# Side-chain swaps in a nanobody against a PCYCGC motif-containing protein

The site examined here, on a PCYCGC motif-containing (lipo)protein from Chloroflexota, posed a mixed chemical problem. Its largely helical surface set aromatic and aliphatic side chains among charged ones, so a binder had to cover nonpolar patches without stranding the polar groups nearby. Structures and outcomes alike were computed rather than measured, with each swap's effect inferred from the predicted interface.

Target: MPAEVQAAGARTQEAYRFAVANRAAAEQVPCYCGCVGLGHVSSYDCYVSEAQADGTLVFDFHAVNCTVCVDITQDQMWLLDGGTSPELIRAYMERHYAAFGPPTPLTAGAAGEMPAMSEH

Starting nanobody: EVQLVESGGGLVQTGGSLRLSCTASGSISSFMLIGWYRQVPGTQYELVAGIVNETIILYEDSVKGRFTISRDNAKNTLYLQMNSLKPEDTGMYYCAGLDRENRRMSWGQGTQVTVSS

Backbone model:
Amino acid sequence: MPAEVQAAGARTQEAYRFAVANRAAAEQVPCYCGCVGLGHVSSYDCYVSEAQADGTLVFDFHAVNCTVCVDITQDQMWLLDGGTSPELIRAYMERHYAAFGPPTPLTAGAAGEMPAMSEH
Amino acid sequence: EVQLVESGGGLVQTGGSLRLSCTASGSISSFMLIGWYRQVPGTQYELVAGIVNETIILYEDSVKGRFTISRDNAKNTLYLQMNSLKPEDTGMYYCAGLDRENRRMSWGQGTQVTVSS
């Protein structure tokens, strides 16, 4: 983990570890922190700016200072521990976080539901 | 550890109704997520209806509009009202909760619901 992440609190470090290990899961959840204005399409983008073909990760430090980003990921981890489908996780996120701002679109350049939203 | 005990299962015809109850040995507010699960073949459990952070109610799409989850905090009891039942609703239904502090699931023993055609 980069020094910036290691200097963050335990909740933030746990969220980074989750996103790195579980890219597919993190990509199924929108973020509500306003990062749609930065071009983010999912919660994953708050943690990793680039995942290169050789497996090298370029970290995004947006989540180091984003309580909303970390809260969304922590809630996703809890809901996954409870066996909650991706579809229900997204429904929870919308109801709980919609007041913070618009969701990321979950697909680059498109608004609305992704075709993969029906997957587990 | 909070114990969960289900009741209310049984045999009912298509279109019928059942009300499941789940009584907890402690406060159901101790759970981050508490709800009703149905066992999917191959040992997976599917959340059918749940309450998250005491306020957010989630329903699996296949039961939306037919099932209603509710709770009675004074009785530490969770309910599932099941209306317009279909044969595909047949299964073992479990009350379960994810502990807010330790991230461990507590499971009831299950109650069988059988919907005949």

Numbering is sequential along each chain, not by an antibody scheme. Every swap was made in the binder, and each mutant was compared with the current lead, initially the starting nanobody.

## 1. Leucine 58 to isoleucine, tyrosine 59 to phenylalanine

In the binder's CDR2 loop, Leu58 lay against target Leu88, Ala91 and Tyr92, while Tyr59 only grazed Leu88. Under these swaps, the interface was predicted to become far weaker. No reliable pose emerged, and the effects of moving a methyl branch and removing a hydroxyl could not be separated.

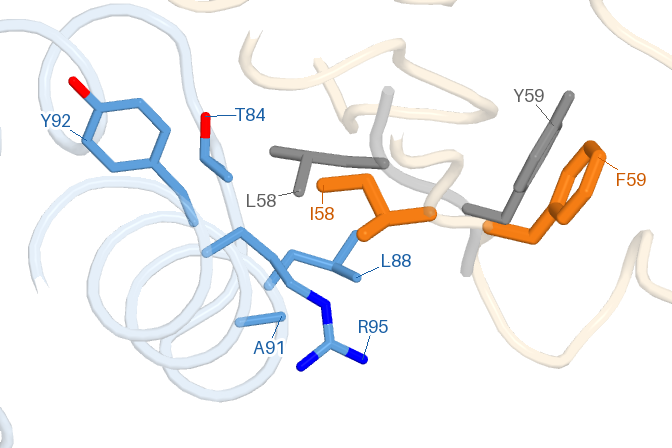
Leucine 58 to isoleucine and tyrosine 59 to phenylalanine near target Leu88, Ala91 and Tyr92, with old side chains gray, new ones orange and target residues blue. The close-ups each come from a single predicted structure, whose polar contacts are dashed; only those that persist from model to model count as bonds in the text.

## 2. Leucine 98 to isoleucine

Binder Leu98, in CDR3, rested on target Trp78 and Asp81. The swap was computed to be unfavorable. Isoleucine kept both contacts, but binder Ile56 lost target His96 and binder Leu58 lost target Ala91. Branching closer to the backbone may have shifted the whole nanobody.

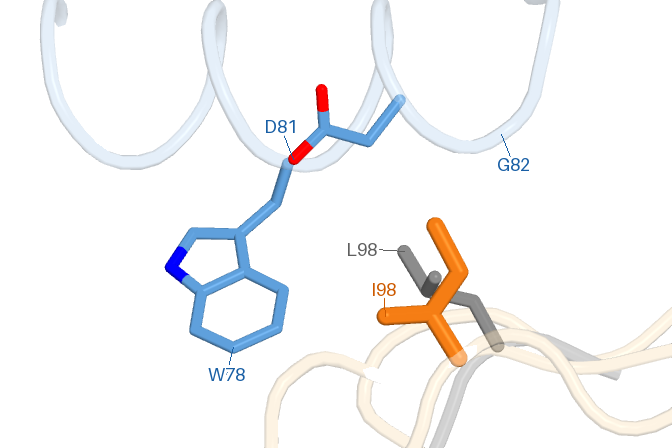
Leucine 98 to isoleucine beside target Trp78 and Asp81.

## 3. Arginine 100 to tryptophan

Binder Arg100, in CDR3, had no persistent contact with the target. This mutant's predicted binding was far weaker than the current lead's. It could not be placed confidently, a result the contacts did not explain.

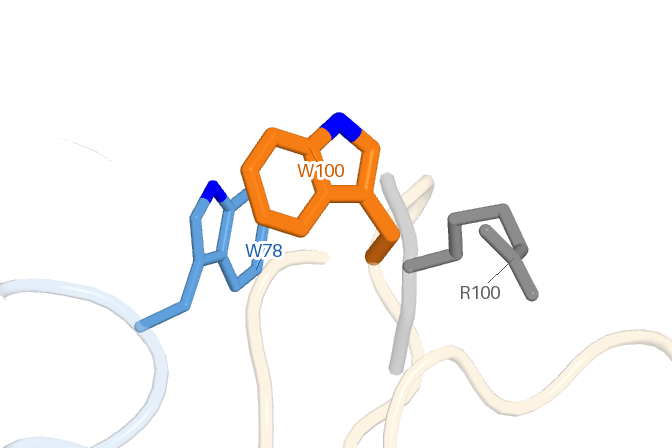
Arginine 100 to tryptophan, overlaid on the earlier pose near target Trp78.

## 4. Methionine 32 to leucine, asparagine 53 to glutamate

Binder Met32, in CDR1, touched target Trp78, and Asn53, in CDR2, hydrogen-bonded to target Tyr92. The modelled mutant engaged the target about as strongly as the current lead, which was retained. Leu32 still met Trp78, Glu53 merely brushed Trp78 and Tyr92, and binder Met105 lost target Gly82. The hydrogen bond seemed dispensable, unless the other swap compensated.

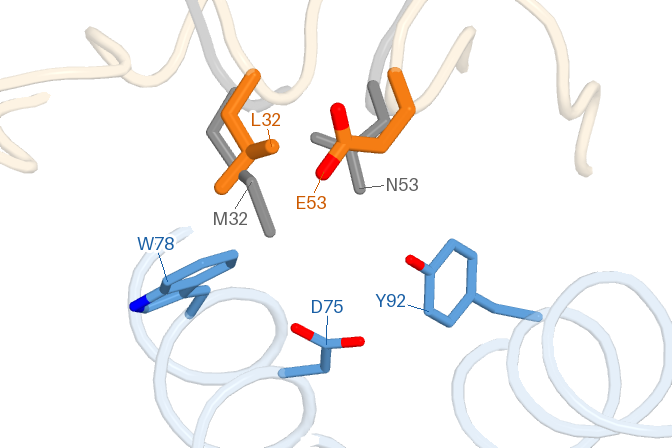
Methionine 32 to leucine and asparagine 53 to glutamate near target Asp75, Trp78 and Tyr92.

## 5. Leucine 98 to alanine

Binder Leu98 bridged target Trp78 and Asp81. With alanine there, the interface was expected to weaken. The lone methyl group hardly reached Trp78 and missed Asp81, probably leaving too little nonpolar surface buried.

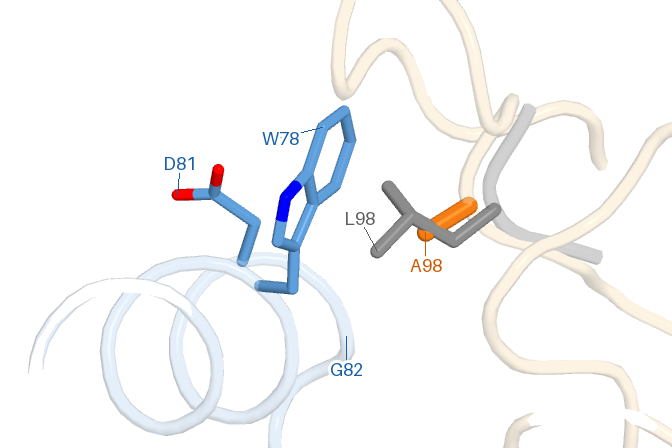
Leucine 98 to alanine beside target Trp78 and Asp81.

## 6. Leucine 33 to arginine, arginine 103 to glutamine

Binder Leu33, in CDR1, covered target Gly82. Arg103, in CDR3, formed salt bridges with target Glu14 and Asp81 and leaned on Trp78. The pair was predicted to be highly unfavorable and gave no dependable pose. Adding charge at a nonpolar contact or removing it from the salt bridges could each have been responsible.

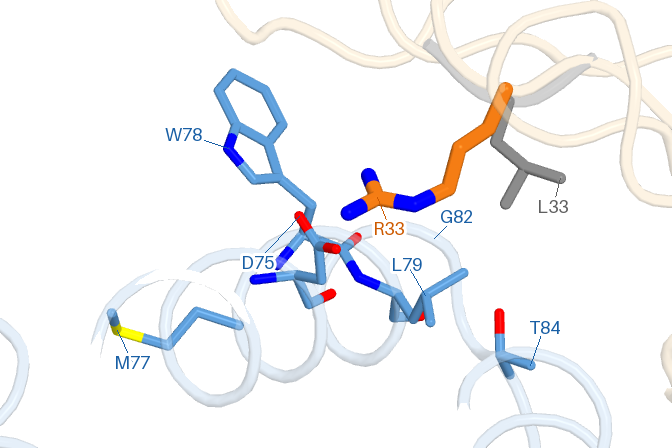
Leucine 33 to arginine, overlaid on the earlier pose near target Trp78, Leu79 and Gly82.

## 7. Valine 52 to isoleucine, leucine 98 to phenylalanine

Binder Val52, in CDR2, contacted target Tyr92, while Leu98 contacted target Trp78 and Asp81. Computed binding for this mutant fell far below the current lead's. Its placement was uncertain. Both swaps added bulk, and either might have crowded the interface.

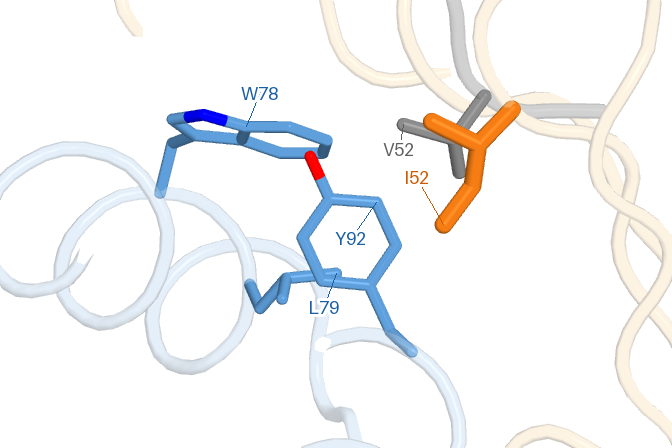
Valine 52 to isoleucine near target Trp78, Leu79 and Tyr92.

## 8. Isoleucine 56 to valine, leucine 58 to phenylalanine

In CDR2, binder Ile56 lay against target Tyr92, Arg95 and His96, and Leu58 against target Leu88, Ala91 and Tyr92. The mutant was predicted to engage the target far less strongly than the current lead. No credible pose was found, and the loss could not be divided between the shorter side chain and the larger one.

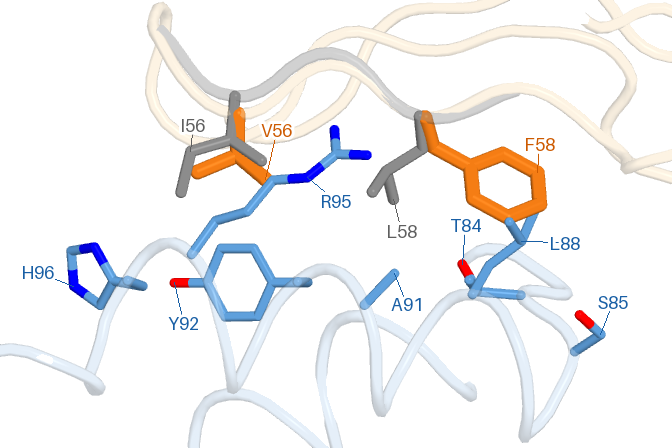
Isoleucine 56 to valine and leucine 58 to phenylalanine, overlaid on the earlier pose near target Leu88, Tyr92 and His96.

## 9. Leucine 58 to phenylalanine

Binder Leu58, seated on target Leu88, Ala91 and Tyr92, was changed alone. Under this swap, the modelled interface became far weaker. The mutant had no reliable pose, so phenylalanine by itself could account for the previous result. Its rigid ring probably fitted poorly against the target helix.

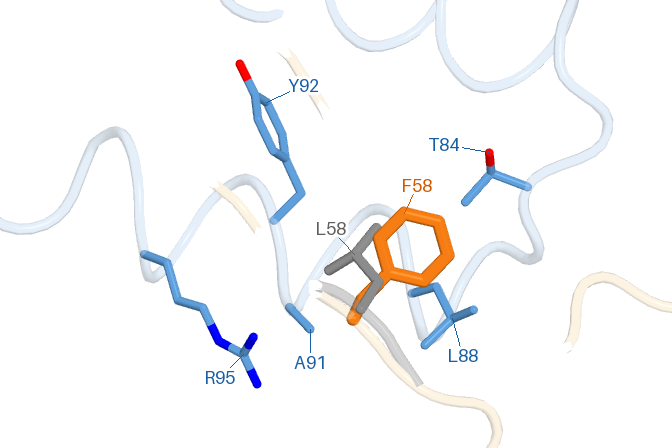
Leucine 58 to phenylalanine, overlaid on the earlier pose near target Leu88, Ala91 and Tyr92.

## 10. Asparagine 53 to arginine

Binder Asn53 hydrogen-bonded to target Tyr92. The swap was predicted to be favorable, and this mutant became the current lead. Arg53 kept the hydrogen bond, packed against target Tyr92 and His96, and formed a salt bridge with target Asp75. Its length and positive charge probably let it reach partners that asparagine could not.

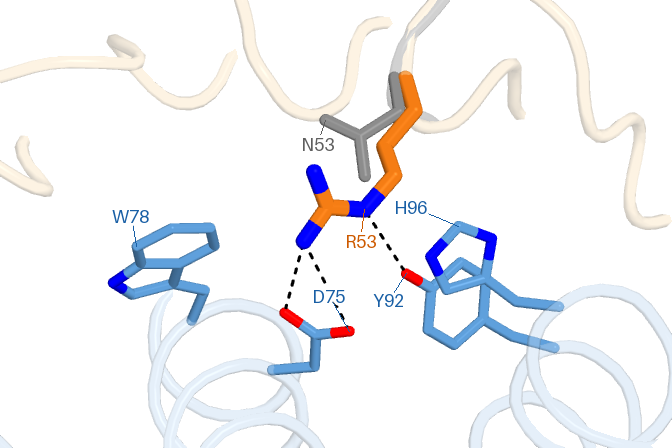
Asparagine 53 to arginine among target Asp75, Tyr92 and His96.

## 11. Isoleucine 56 to threonine, leucine 58 to phenylalanine

Binder Ile56 and Leu58 shared target Tyr92, with Ile56 also reaching Arg95 and His96, and Leu58 reaching Leu88 and Ala91. This mutant's expected binding was far weaker than that of the Arg53 lead. Its pose was unresolved. Because Phe58 alone had been damaging, little could be learned about the more polar threonine.

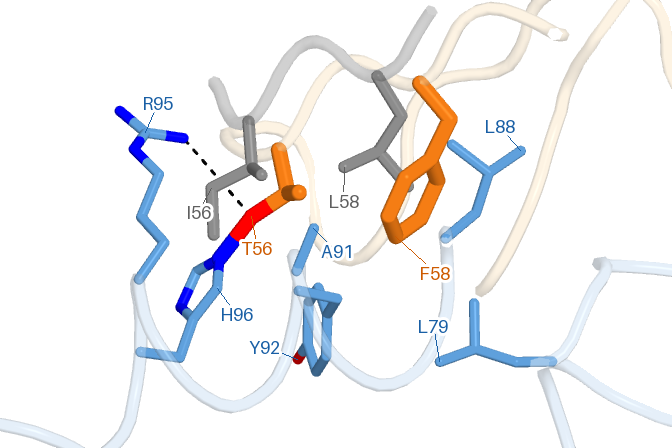
Isoleucine 56 to threonine and leucine 58 to phenylalanine near target Leu88, Tyr92 and His96.

## 12. Tyrosine 59 to tryptophan

Binder Tyr59 made only glancing contact with target Leu88. In the prediction, the mutant engaged the target less strongly than the current lead. Trp59 skimmed target Leu88 and Arg95 without packing firmly, and these contacts did not explain the decline.

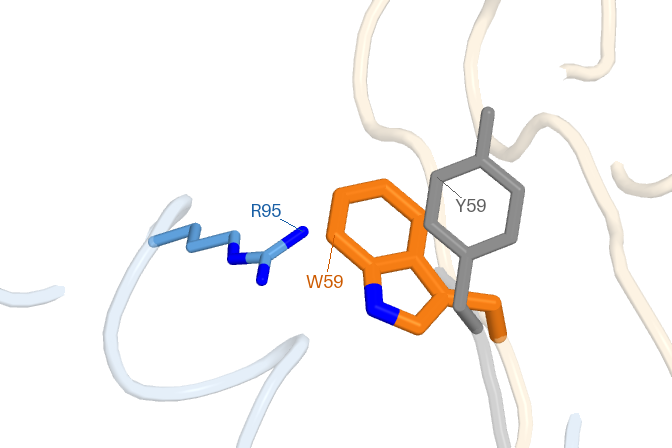
Tyrosine 59 to tryptophan near target Arg95.

## 13. Arginine 53 to asparagine, methionine 105 to glutamine

Binder Arg53 engaged target Asp75, Tyr92 and His96, while Met105, in CDR3, touched target Gly82. Under both swaps, the interface was computed to become far weaker, and no trustworthy pose remained. The reversion gave up the earlier gain, but the starting nanobody had docked with Asn53, so polar Gln105 probably contributed too.

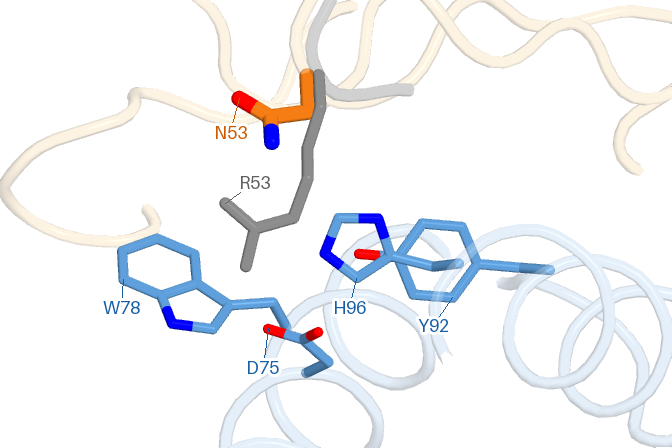
Arginine 53 to asparagine near target Asp75, Tyr92 and His96.

## 14. Methionine 32 to tyrosine, arginine 53 to leucine

Binder Met32 rested on target Trp78, while Arg53 paired with target Asp75 and contacted Tyr92 and His96. The combination was predicted to be favorable and was carried forward as the current lead. Tyr32 packed against target Trp78 and Leu79 and hydrogen-bonded to Asp75, whereas Leu53 made no lasting contact. Tyrosine appeared to take over Asp75 from arginine while covering more nonpolar surface, although neither swap was tested alone.

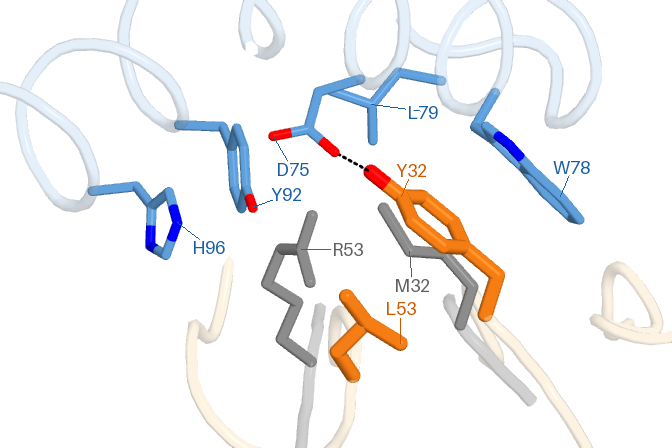
Methionine 32 to tyrosine and arginine 53 to leucine near target Asp75, Trp78, Leu79 and Tyr92.

## 15. Leucine 98 to isoleucine, methionine 105 to leucine

Binder Leu98 still sat on target Trp78 and Asp81, while Met105 now only skimmed target Asp81 and Gly82. This mutant's modelled binding was far weaker than the current lead's, with no settled pose. Ile98 had been unfavorable in the starting nanobody and likely contributed, but the part played by Leu105 remained unknown.

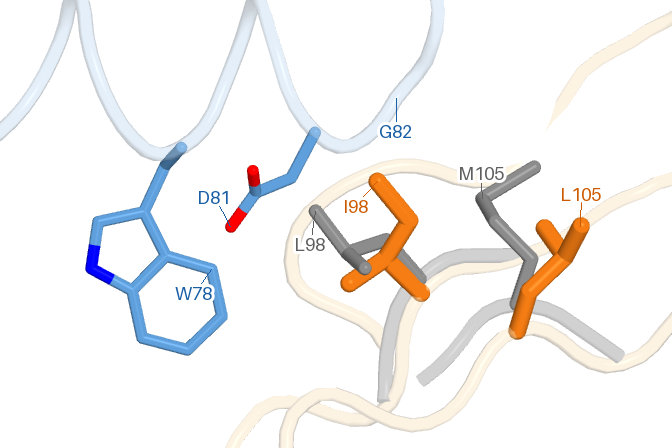
Leucine 98 to isoleucine and methionine 105 to leucine, overlaid on the earlier pose near target Trp78, Asp81 and Gly82.

## 16. Leucine 98 to arginine, methionine 105 to glutamine

The same binder residues were changed, Leu98 on target Trp78 and Asp81, and Met105 at the fringe of Asp81 and Gly82. The mutant was computed to engage the target far less strongly than the current lead and could not be positioned reliably. Despite the nearby acid, two polar side chains may have been poor substitutes for nonpolar packing.

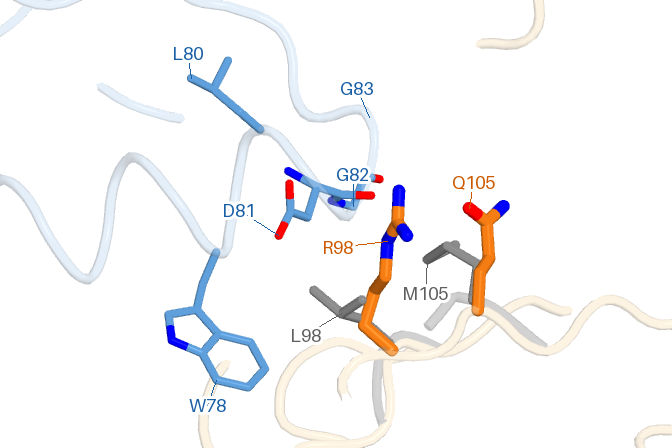
Leucine 98 to arginine and methionine 105 to glutamine, overlaid on the earlier pose near target Trp78, Asp81 and Gly82.

## 17. Leucine 58 to phenylalanine, arginine 103 to proline

Binder Leu58 contacted target Leu88 and Tyr92, while Arg103 paired with target Glu14 and lay on Trp78. Under these swaps, a far weaker interface was predicted, with no convincing pose. Proline removed a charge and would constrain the loop, but Phe58 alone could have explained the loss.

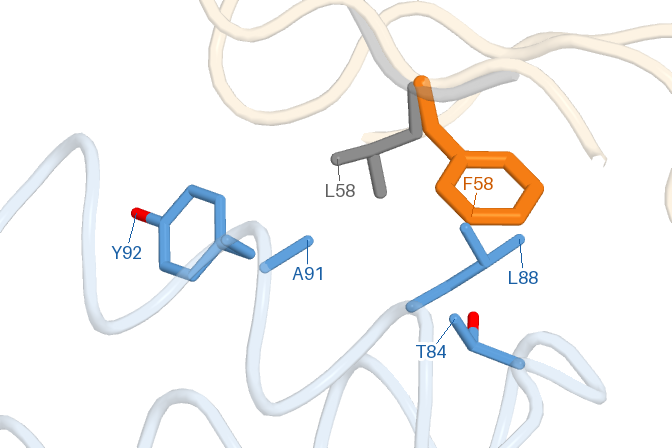
Leucine 58 to phenylalanine, overlaid on the earlier pose near target Leu88, Ala91 and Tyr92.

## 18. Tyrosine 32 to tryptophan

Binder Tyr32 hydrogen-bonded to target Asp75 and packed against Trp78 and Leu79. The swap was computed to be highly unfavorable. Trp32 kept the packing, and binder Leu53 gained contact with target Tyr92, but the hydrogen bond disappeared. This suggested that the tyrosine hydroxyl mattered, though the larger ring may also have fitted less well.

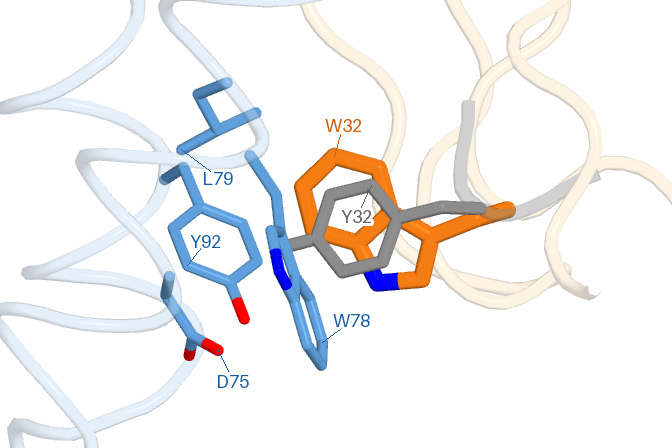
Tyrosine 32 to tryptophan beside target Asp75, Trp78 and Leu79.

## What the target wants from a binder

The best design was mutant 14, which differed from the start by methionine 32 to tyrosine and asparagine 53 to leucine. Its interface was confidently modelled, and its predicted binding was far stronger than the starting nanobody's.

Final nanobody: EVQLVESGGGLVQTGGSLRLSCTASGSISSFYLIGWYRQVPGTQYELVAGIVLETIILYEDSVKGRFTISRDNAKNTLYLQMNSLKPEDTGMYYCAGLDRENRRMSWGQGTQVTVSS

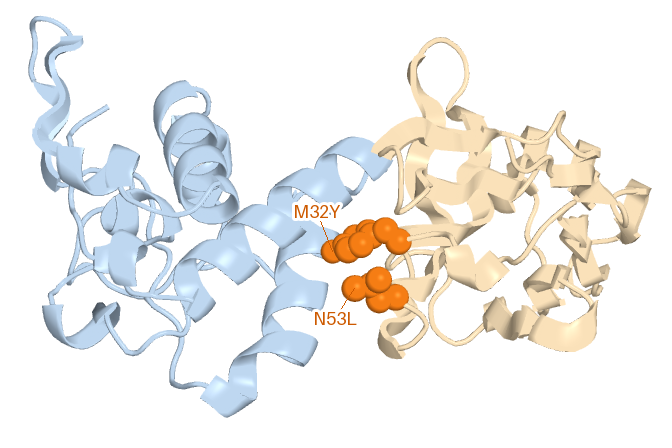
The final complex, with the target pale blue, the binder pale orange and side chains that differ from the start as orange spheres.

The predictions favored closely fitted nonpolar contacts around two target aromatics. Target Trp78 was covered by binder Tyr32, Leu98 and Arg103, and target Tyr92 by binder Val52, Ile56 and Leu58. Leucine was preferred at binder positions 58 and 98, where single swaps gave direct evidence. Binder Leu33 covered target Gly82, and hydrogen bonds ran from binder Tyr37 to the Gly82 backbone and from the binder Ile57 backbone to target Arg95.

The predictions also favored partners for the target's acids. Both gains added one for target Asp75, first binder Arg53 and then Tyr32, alongside which position 53 needed no steady contact. Binder Arg103 paired with target Glu14, although, like Leu33, Val52, Ile56 and Met105, it was never changed alone.

The swaps to avoid, by these predictions, were phenylalanine at binder position 58, isoleucine or alanine at 98, and tryptophan at 32, 59 or 100. Extra bulk did not substitute for fit, and even positions with little or no target contact were not free to change.